Engineer: The site on this Lentzea anti-sigma factor antagonist has a glycine in a short loop between helices, leaving the backbone exposed. Here are the sequences.

Target: MRMSEHVPDVPDSVTATEVDGVPVVRVTGEVDEHTVEPIRSALTAQFDRHSPAIVLDLCATTFFGSTGLSVLVESQQRAENQDVVFAVVAPQRAVLRPMAVTGVDRVVHVHQTLPDALAAVRIQLVS

Starting minibinder: SELEEIMLEIMEQFNKIPESLSKEERLRLLEELREEFRDYADNPRINRLFERFKEILENHDDLIEIIRANIPLYEEMMRELAQ

This is the structural model for those sequences.
Amino acid sequence: MRMSEHVPDVPDSVTATEVDGVPVVRVTGEVDEHTVEPIRSALTAQFDRHSPAIVLDLCATTFFGSTGLSVLVESQQRAENQDVVFAVVAPQRAVLRPMAVTGVDRVVHVHQTLPDALAAVRIQLVS
Amino acid sequence: SELEEIMLEIMEQFNKIPESLSKEERLRLLEELREEFRDYADNPRINRLFERFKEILENHDDLIEIIRANIPLYEEMMRELAQ
Repeated sequence: MRMSEHVPDVPDSVTATEVDGVPVVRVTGEVDEHTVEPIRSALTAQFDRHSPAIVLDLCATTFFGSTGLSVLVESQQRAENQDVVFAVVAPQRAVLRPMAVTGVDRVVHVHQTLPDALAAVRIQLVS
Repeated sequence: SELEEIMLEIMEQFNKIPESLSKEERLRLLEELREEFRDYADNPRINRLFERFKEILENHDDLIEIIRANIPLYEEMMRELAQ
């Protein structure tokens, strides 16, 4: 029986899969200092495999705090250093608003849907 | 609170300053933004926020470094809002 610390809500999860050969890390639930390390680990695993592209799918994320913003910037910086295409999926205000306030959306490419992100990634890979 | 909402608005406006401008022009636009919010000029938290933005522009030339420096400020504001 799993013991809850203090905040019962939507179960958090991080999964990694591939869609049409592109790694997709999907996050469900809240992104904060208590939940961020599995996300970092999943992204690090994809960067360590030297994939030419990585998609972070946040469409099921219900809260996105400053630690999430830090992961986006860290991941974008690492992607640039490794010549990897990094894209984010987030249609919801819970992610888009923090990105807009901080200007993170000016340095991280965010897309409304996974198909849009995958299309953008493929275009960037052939250019 | 109302103060934190104003501070978030100021940050959003700060992050609209074009990175293609010279550092000198960006600092000038920051002063124009500060004048826009002059009704809050007596508030020490608003004044400290503008001083933090000035420091960011003085110490960083490139967009990702500026954006990275914003994140701790955002965290501070959101923590205060939760109280």

Analyst: That is target G103, flanked by hydrophobic V101 and V104, with R97 and R106 nearby. The binder meets the site mainly through helices 1 and 4. Every structure and change in binding here is computed, not measured. Each step is compared with the reference, the best design so far.

Engineer: Suppose I claim that I64V+I67L+I71V, in binder helix 4, improves predicted binding. Do you agree?

Analyst: I disagree; it is predicted to bind worse. Binder V64 keeps target Q77 but loses V73 and V107, while positions 67 and 71 keep their partners. Shorter reach may matter, but no swap is isolated.

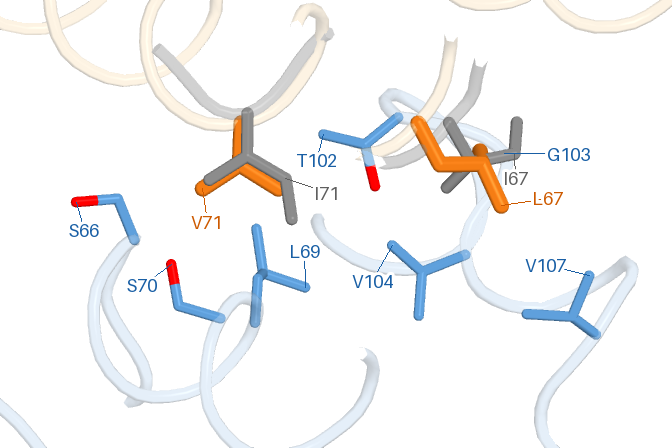
I67L and I71V near target S66, L69, V104 and V107, with old side chains gray, new ones orange and target residues blue. Dashes in these pictures mark polar contacts in a single prediction; only those that persist from model to model count as bonds in the text.

Engineer: Does I64L outperform the reference?

Analyst: No, they perform alike in the predictions. Leucine, similarly sized and hydrophobic, covers target V73, Q77 and V107 as isoleucine does. The reference stays.

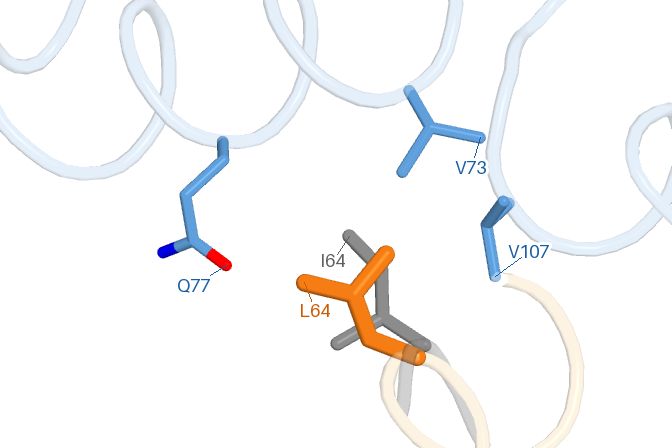
I64L with target V73, Q77 and V107.

Engineer: Is N15Y, in helix 1, worse at binding?

Analyst: Yes, it is predicted to be far worse. Binder N15 hydrogen-bonds to the backbone of target V101 and T102. Tyrosine loses the V101 bond, and binder I17 loses its backbone bond to target R106. The ring may be too bulky beside the target's loop.

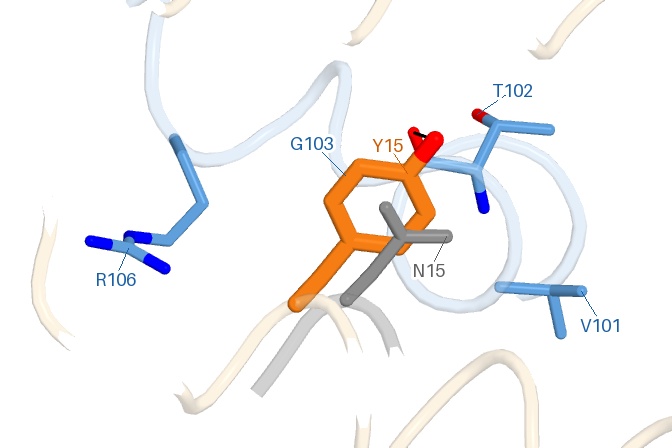
N15Y with target V101, T102, G103 and R106.

Engineer: Does E19K, in a binder loop, weaken or strengthen the grip?

Analyst: Neither; the modelled grip is essentially unchanged. A salt bridge with target R106 gives way to neighbouring positive charges, so that pairing apparently contributes little.

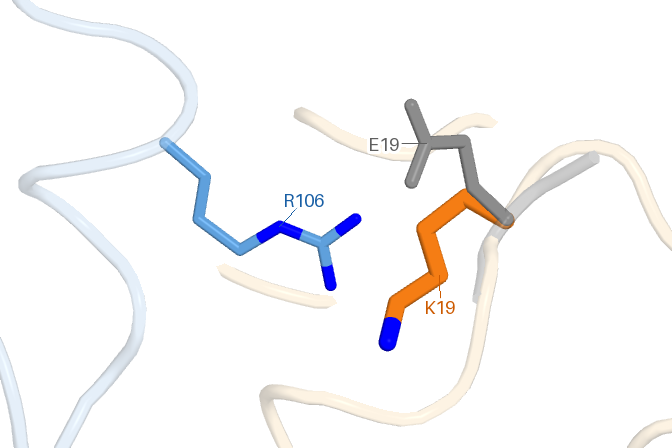
E19K with target R106.

Engineer: What does L63K, in helix 4, do to the association?

Analyst: It is predicted to stay about the same. Leucine rests against target R106 and V107, lysine against V107 alone, plausibly using its hydrocarbon stem. Binder I17 loses its R106 bond, while I71 gains target V104 and E75 bonds to target S66.

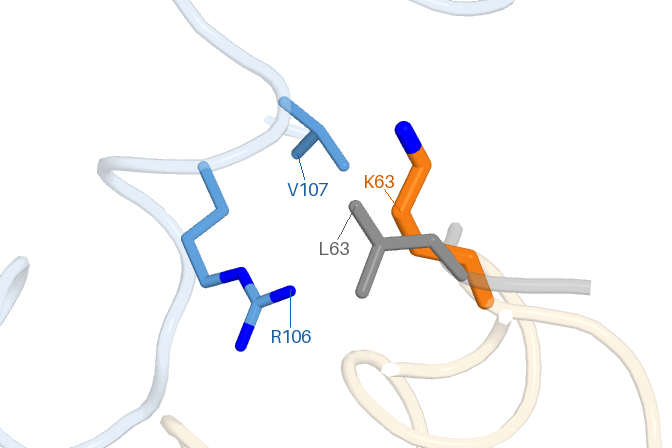
L63K with target R106 and V107.

Engineer: Is binding preserved with E19S+I71V+E75D?

Analyst: Yes, predicted binding is essentially preserved. The bridge to target R106 goes, binder V71 adds target S70 to S66 and L69, and D75 in helix 4 hydrogen-bonds to S66. Valine at 71 is tolerable in this company.

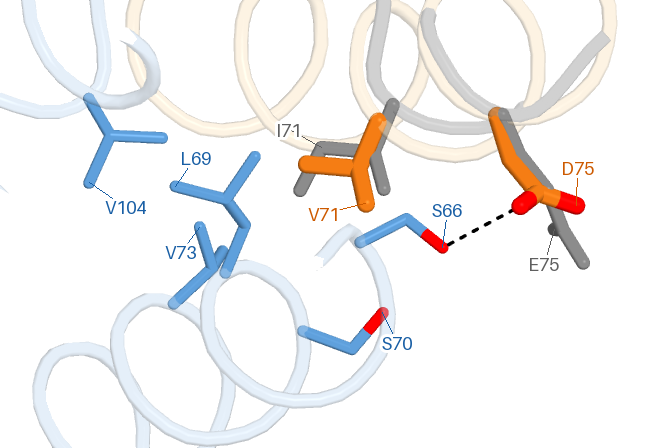
I71V and E75D with target S66, L69 and S70.

Engineer: My next claim is that L63V+I64M+I71Y is a better binder. Agreed?

Analyst: No, it is predicted to bind far worse. Binder V63 loses target R106, and M64 adds target Q76. Y71 trades target S66 for S70 and V104 and bonds to the L69 backbone. Its ring might crowd the helices, though the contacts identify no culprit.

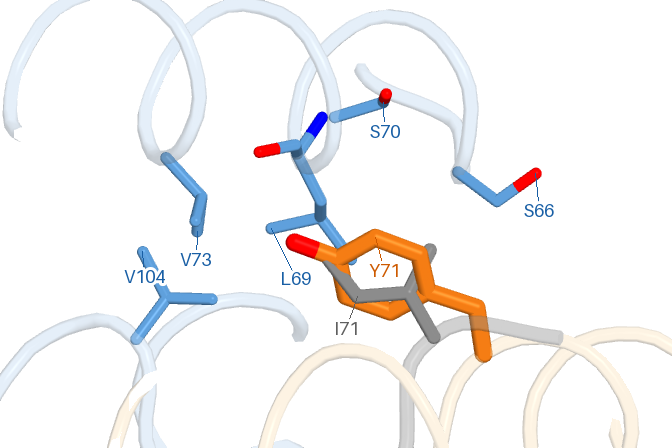
I71Y with target S66, L69, S70 and V104.

Engineer: Does E75Q beat the reference?

Analyst: No, their computed binding is similar. Glutamine lies against target S66 as glutamate does, suggesting this neutral partner needs no negative charge.

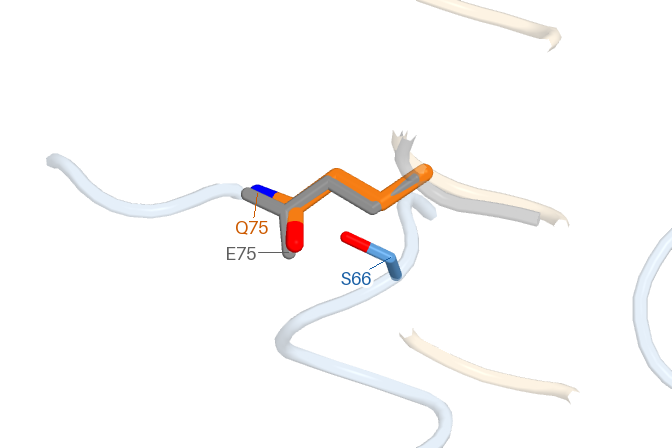
E75Q with target S66.

Engineer: Is R68S, in helix 4, worse?

Analyst: No, it is predicted to be equivalent. Arginine leans on target V73 and hydrogen-bonds to Q77, whereas serine only grazes V73. That long reach seems dispensable.

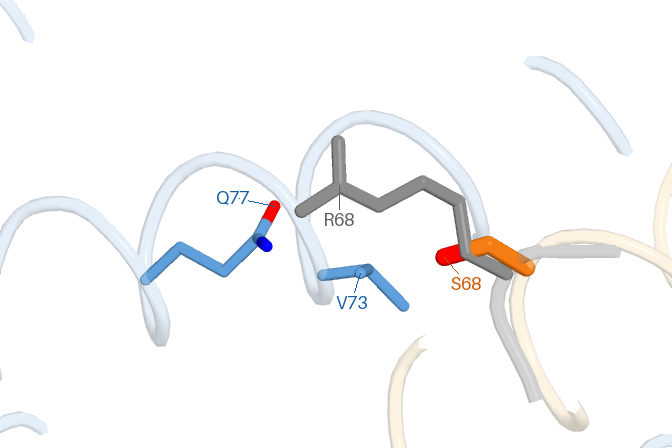
R68S with target V73 and Q77.

Engineer: Does I67V+R68Y+E75K loosen or tighten the grip?

Analyst: Neither, in the predictions. Binder V67 retains target G103, V104 and V107, and K75 still meets target S66. Y68 exchanges the bond to target Q77 for one to E74 and spreads over S70 and V73, without net benefit. The starting design remains the reference.

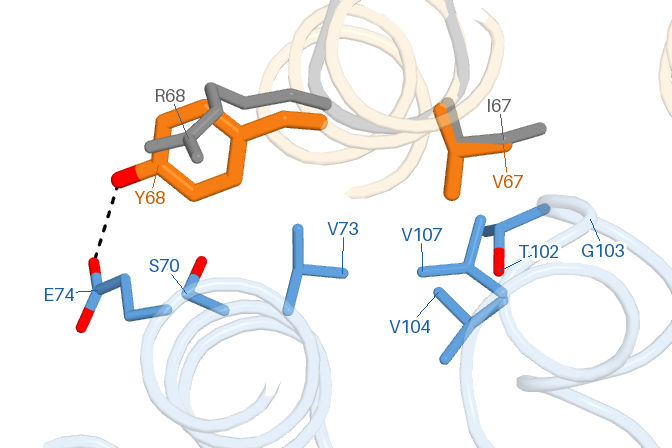
I67V and R68Y with target V73, E74, V104 and V107.

Engineer: Does N15A weaken or strengthen the association?

Analyst: It is predicted to strengthen it and becomes the reference. Alanine gives up asparagine's bonds to target V101 and T102 and its packing with T102 and G103, but keeps the backbone bond to R106. Elsewhere, binder I71 gains target V104 and E75 bonds to target S66. Given the tyrosine result, a small, helix-favoring residue probably fits best.

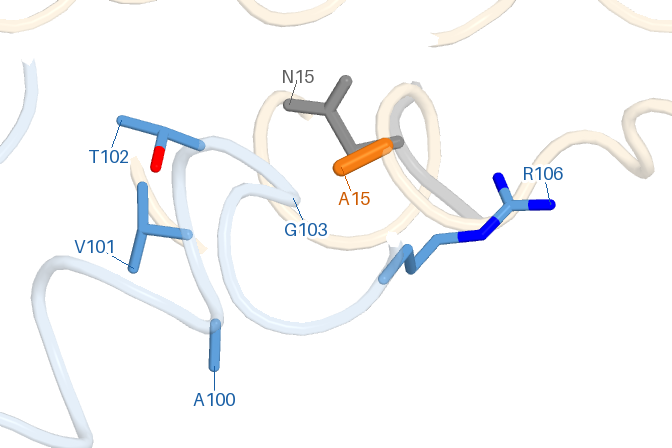
N15A with target V101, T102, G103 and R106.

Engineer: With A15 carried forward, does binding survive E12K+I67Q+I71M?

Analyst: No, predicted binding is greatly reduced. Binder K12, in helix 1, loses the salt bridge to target R97. Q67 bonds to the target G103 backbone but abandons V104 and V107, while M71 trades target S66 and V104 for S70 and V73. Lost charge pairing and hydrophobic cover are both plausible causes.

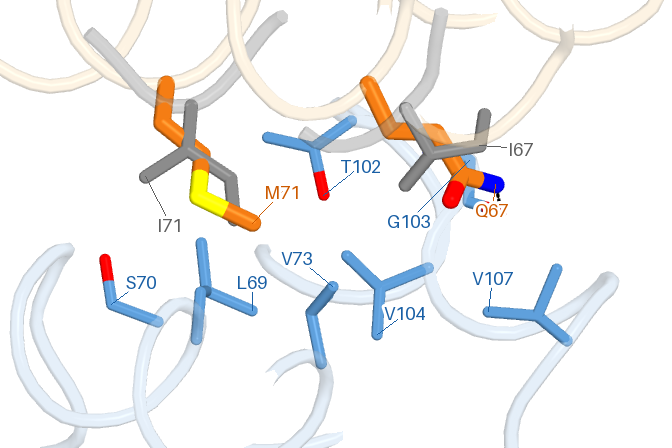
I67Q and I71M with target L69, G103, V104 and V107.

Engineer: Would you agree that K16W+N70Y+Y74M binds better?

Analyst: No, it is predicted to bind far worse. Binder position 16, in helix 1, only brushes target R106 either way. In helix 4, Y70 loses asparagine's bond to the target T102 backbone. M74 keeps target V101 and T102 but loses L69 and P98, which tyrosine's broad ring covers. That may be costly, but the swaps come together.

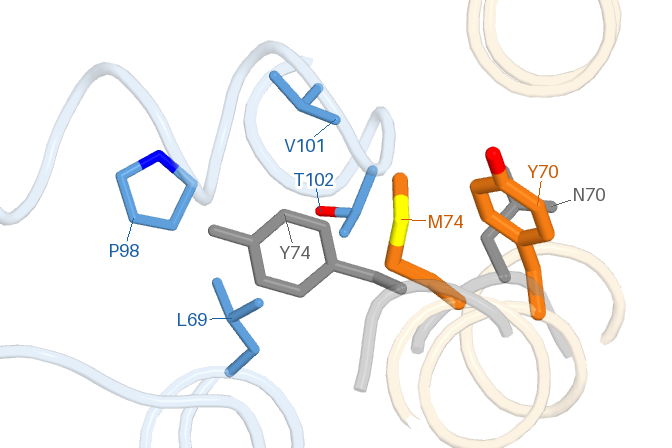
N70Y and Y74M with target L69, P98, V101 and T102.

Engineer: Does L8F+I67T+N70S outperform the reference?

Analyst: Yes, it is predicted to, and all three swaps carry forward. Binder position 8, in helix 1, goes from resting on target V101 to skimming it and R97. T67, branched like isoleucine, keeps target V104 and V107 but loses G103. S70 loses the bond to target T102. These thinner contacts don't explain the gain, and no swap can take individual credit.

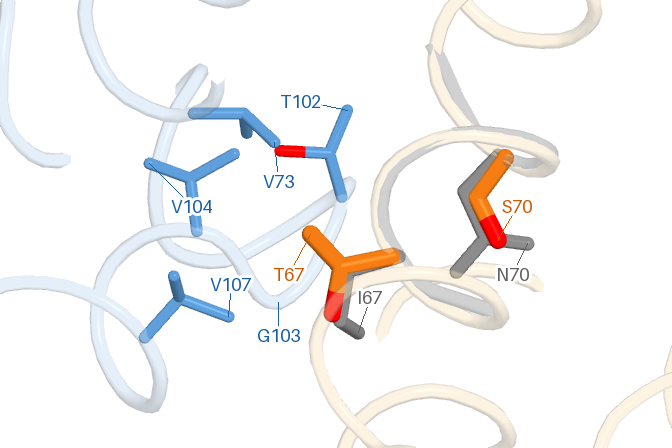
I67T and N70S with target T102, G103, V104 and V107.

Engineer: Is I64S worse than this new reference?

Analyst: Yes, predicted binding is worse. Isoleucine sits against target V107, which serine scarcely reaches, and binder E19 loses its bridge to target R106. Since leucine is tolerated earlier, hydrophobic bulk seems useful here. The reference stays.

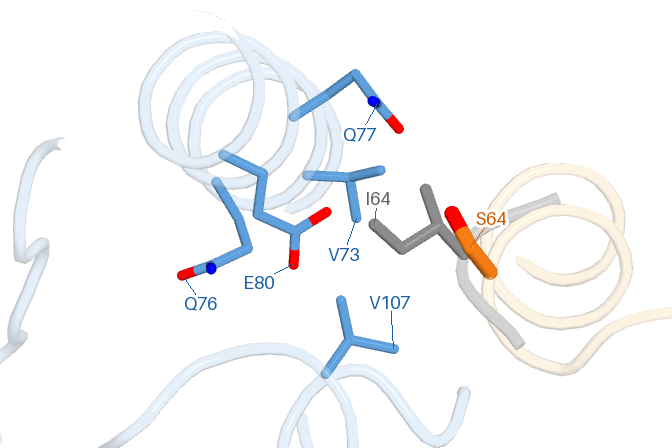
I64S with target V73, Q77 and V107.

Engineer: How does R79K, in helix 4, affect the grip?

Analyst: The predicted grip is essentially unchanged. Both side chains are positive, and neither holds a steady contact with the target.

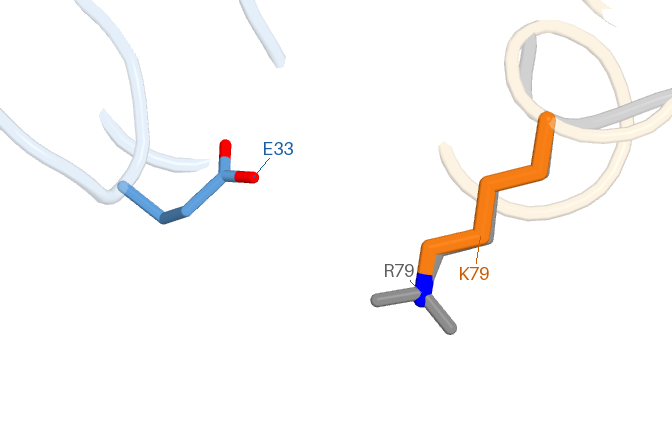
R79K with target E33.

Engineer: Which design comes out best overall?

Analyst: The one carrying L8F+N15A+I67T+N70S, predicted to bind better than the start, with a confidently modelled interface.

Final design: SELEEIMFEIMEQFAKIPESLSKEERLRLLEELREEFRDYADNPRINRLFERFKEILENHDDLIEITRASIPLYEEMMRELAQ

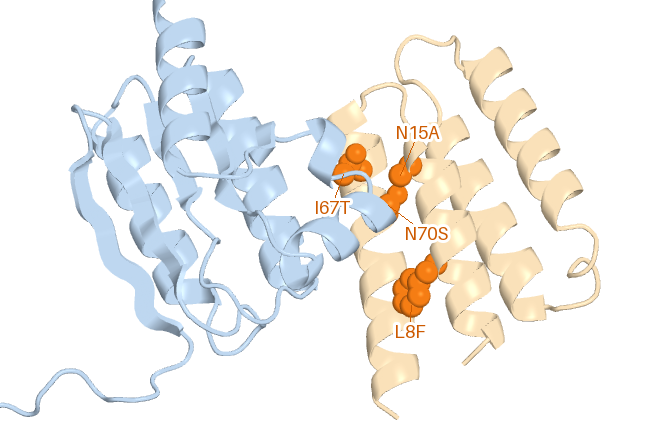
The final complex, with the target pale blue, the binder pale orange and side chains changed from the start as orange spheres.

Engineer: What does this target want from a binder?

Analyst: The predictions favor a small residue at binder position 15, with backbone bonds from 15 and 17 to target R106, and a leucine-sized hydrophobic side chain at 64 against target V107. At 67, isoleucine, valine or threonine can cover target V104 and V107, while isoleucine or valine at 71 suits target S66 and L69. The best design also keeps binder M11 against target V101, E12 paired with target R97, and Y74 across target L69, P98, V101 and T102, though none is tested alone. Binder positions 19, 63, 68, 75 and 79 look more forgiving.

The predictions most clearly disfavor tyrosine at 15 and serine at 64. Combinations containing lysine at 12, glutamine at 67, tyrosine at 70, larger residues at 71 or methionine at 74 also merit caution. Overall, they favor hydrophobic cover and an uncrowded target loop over extra side-chain hydrogen bonds.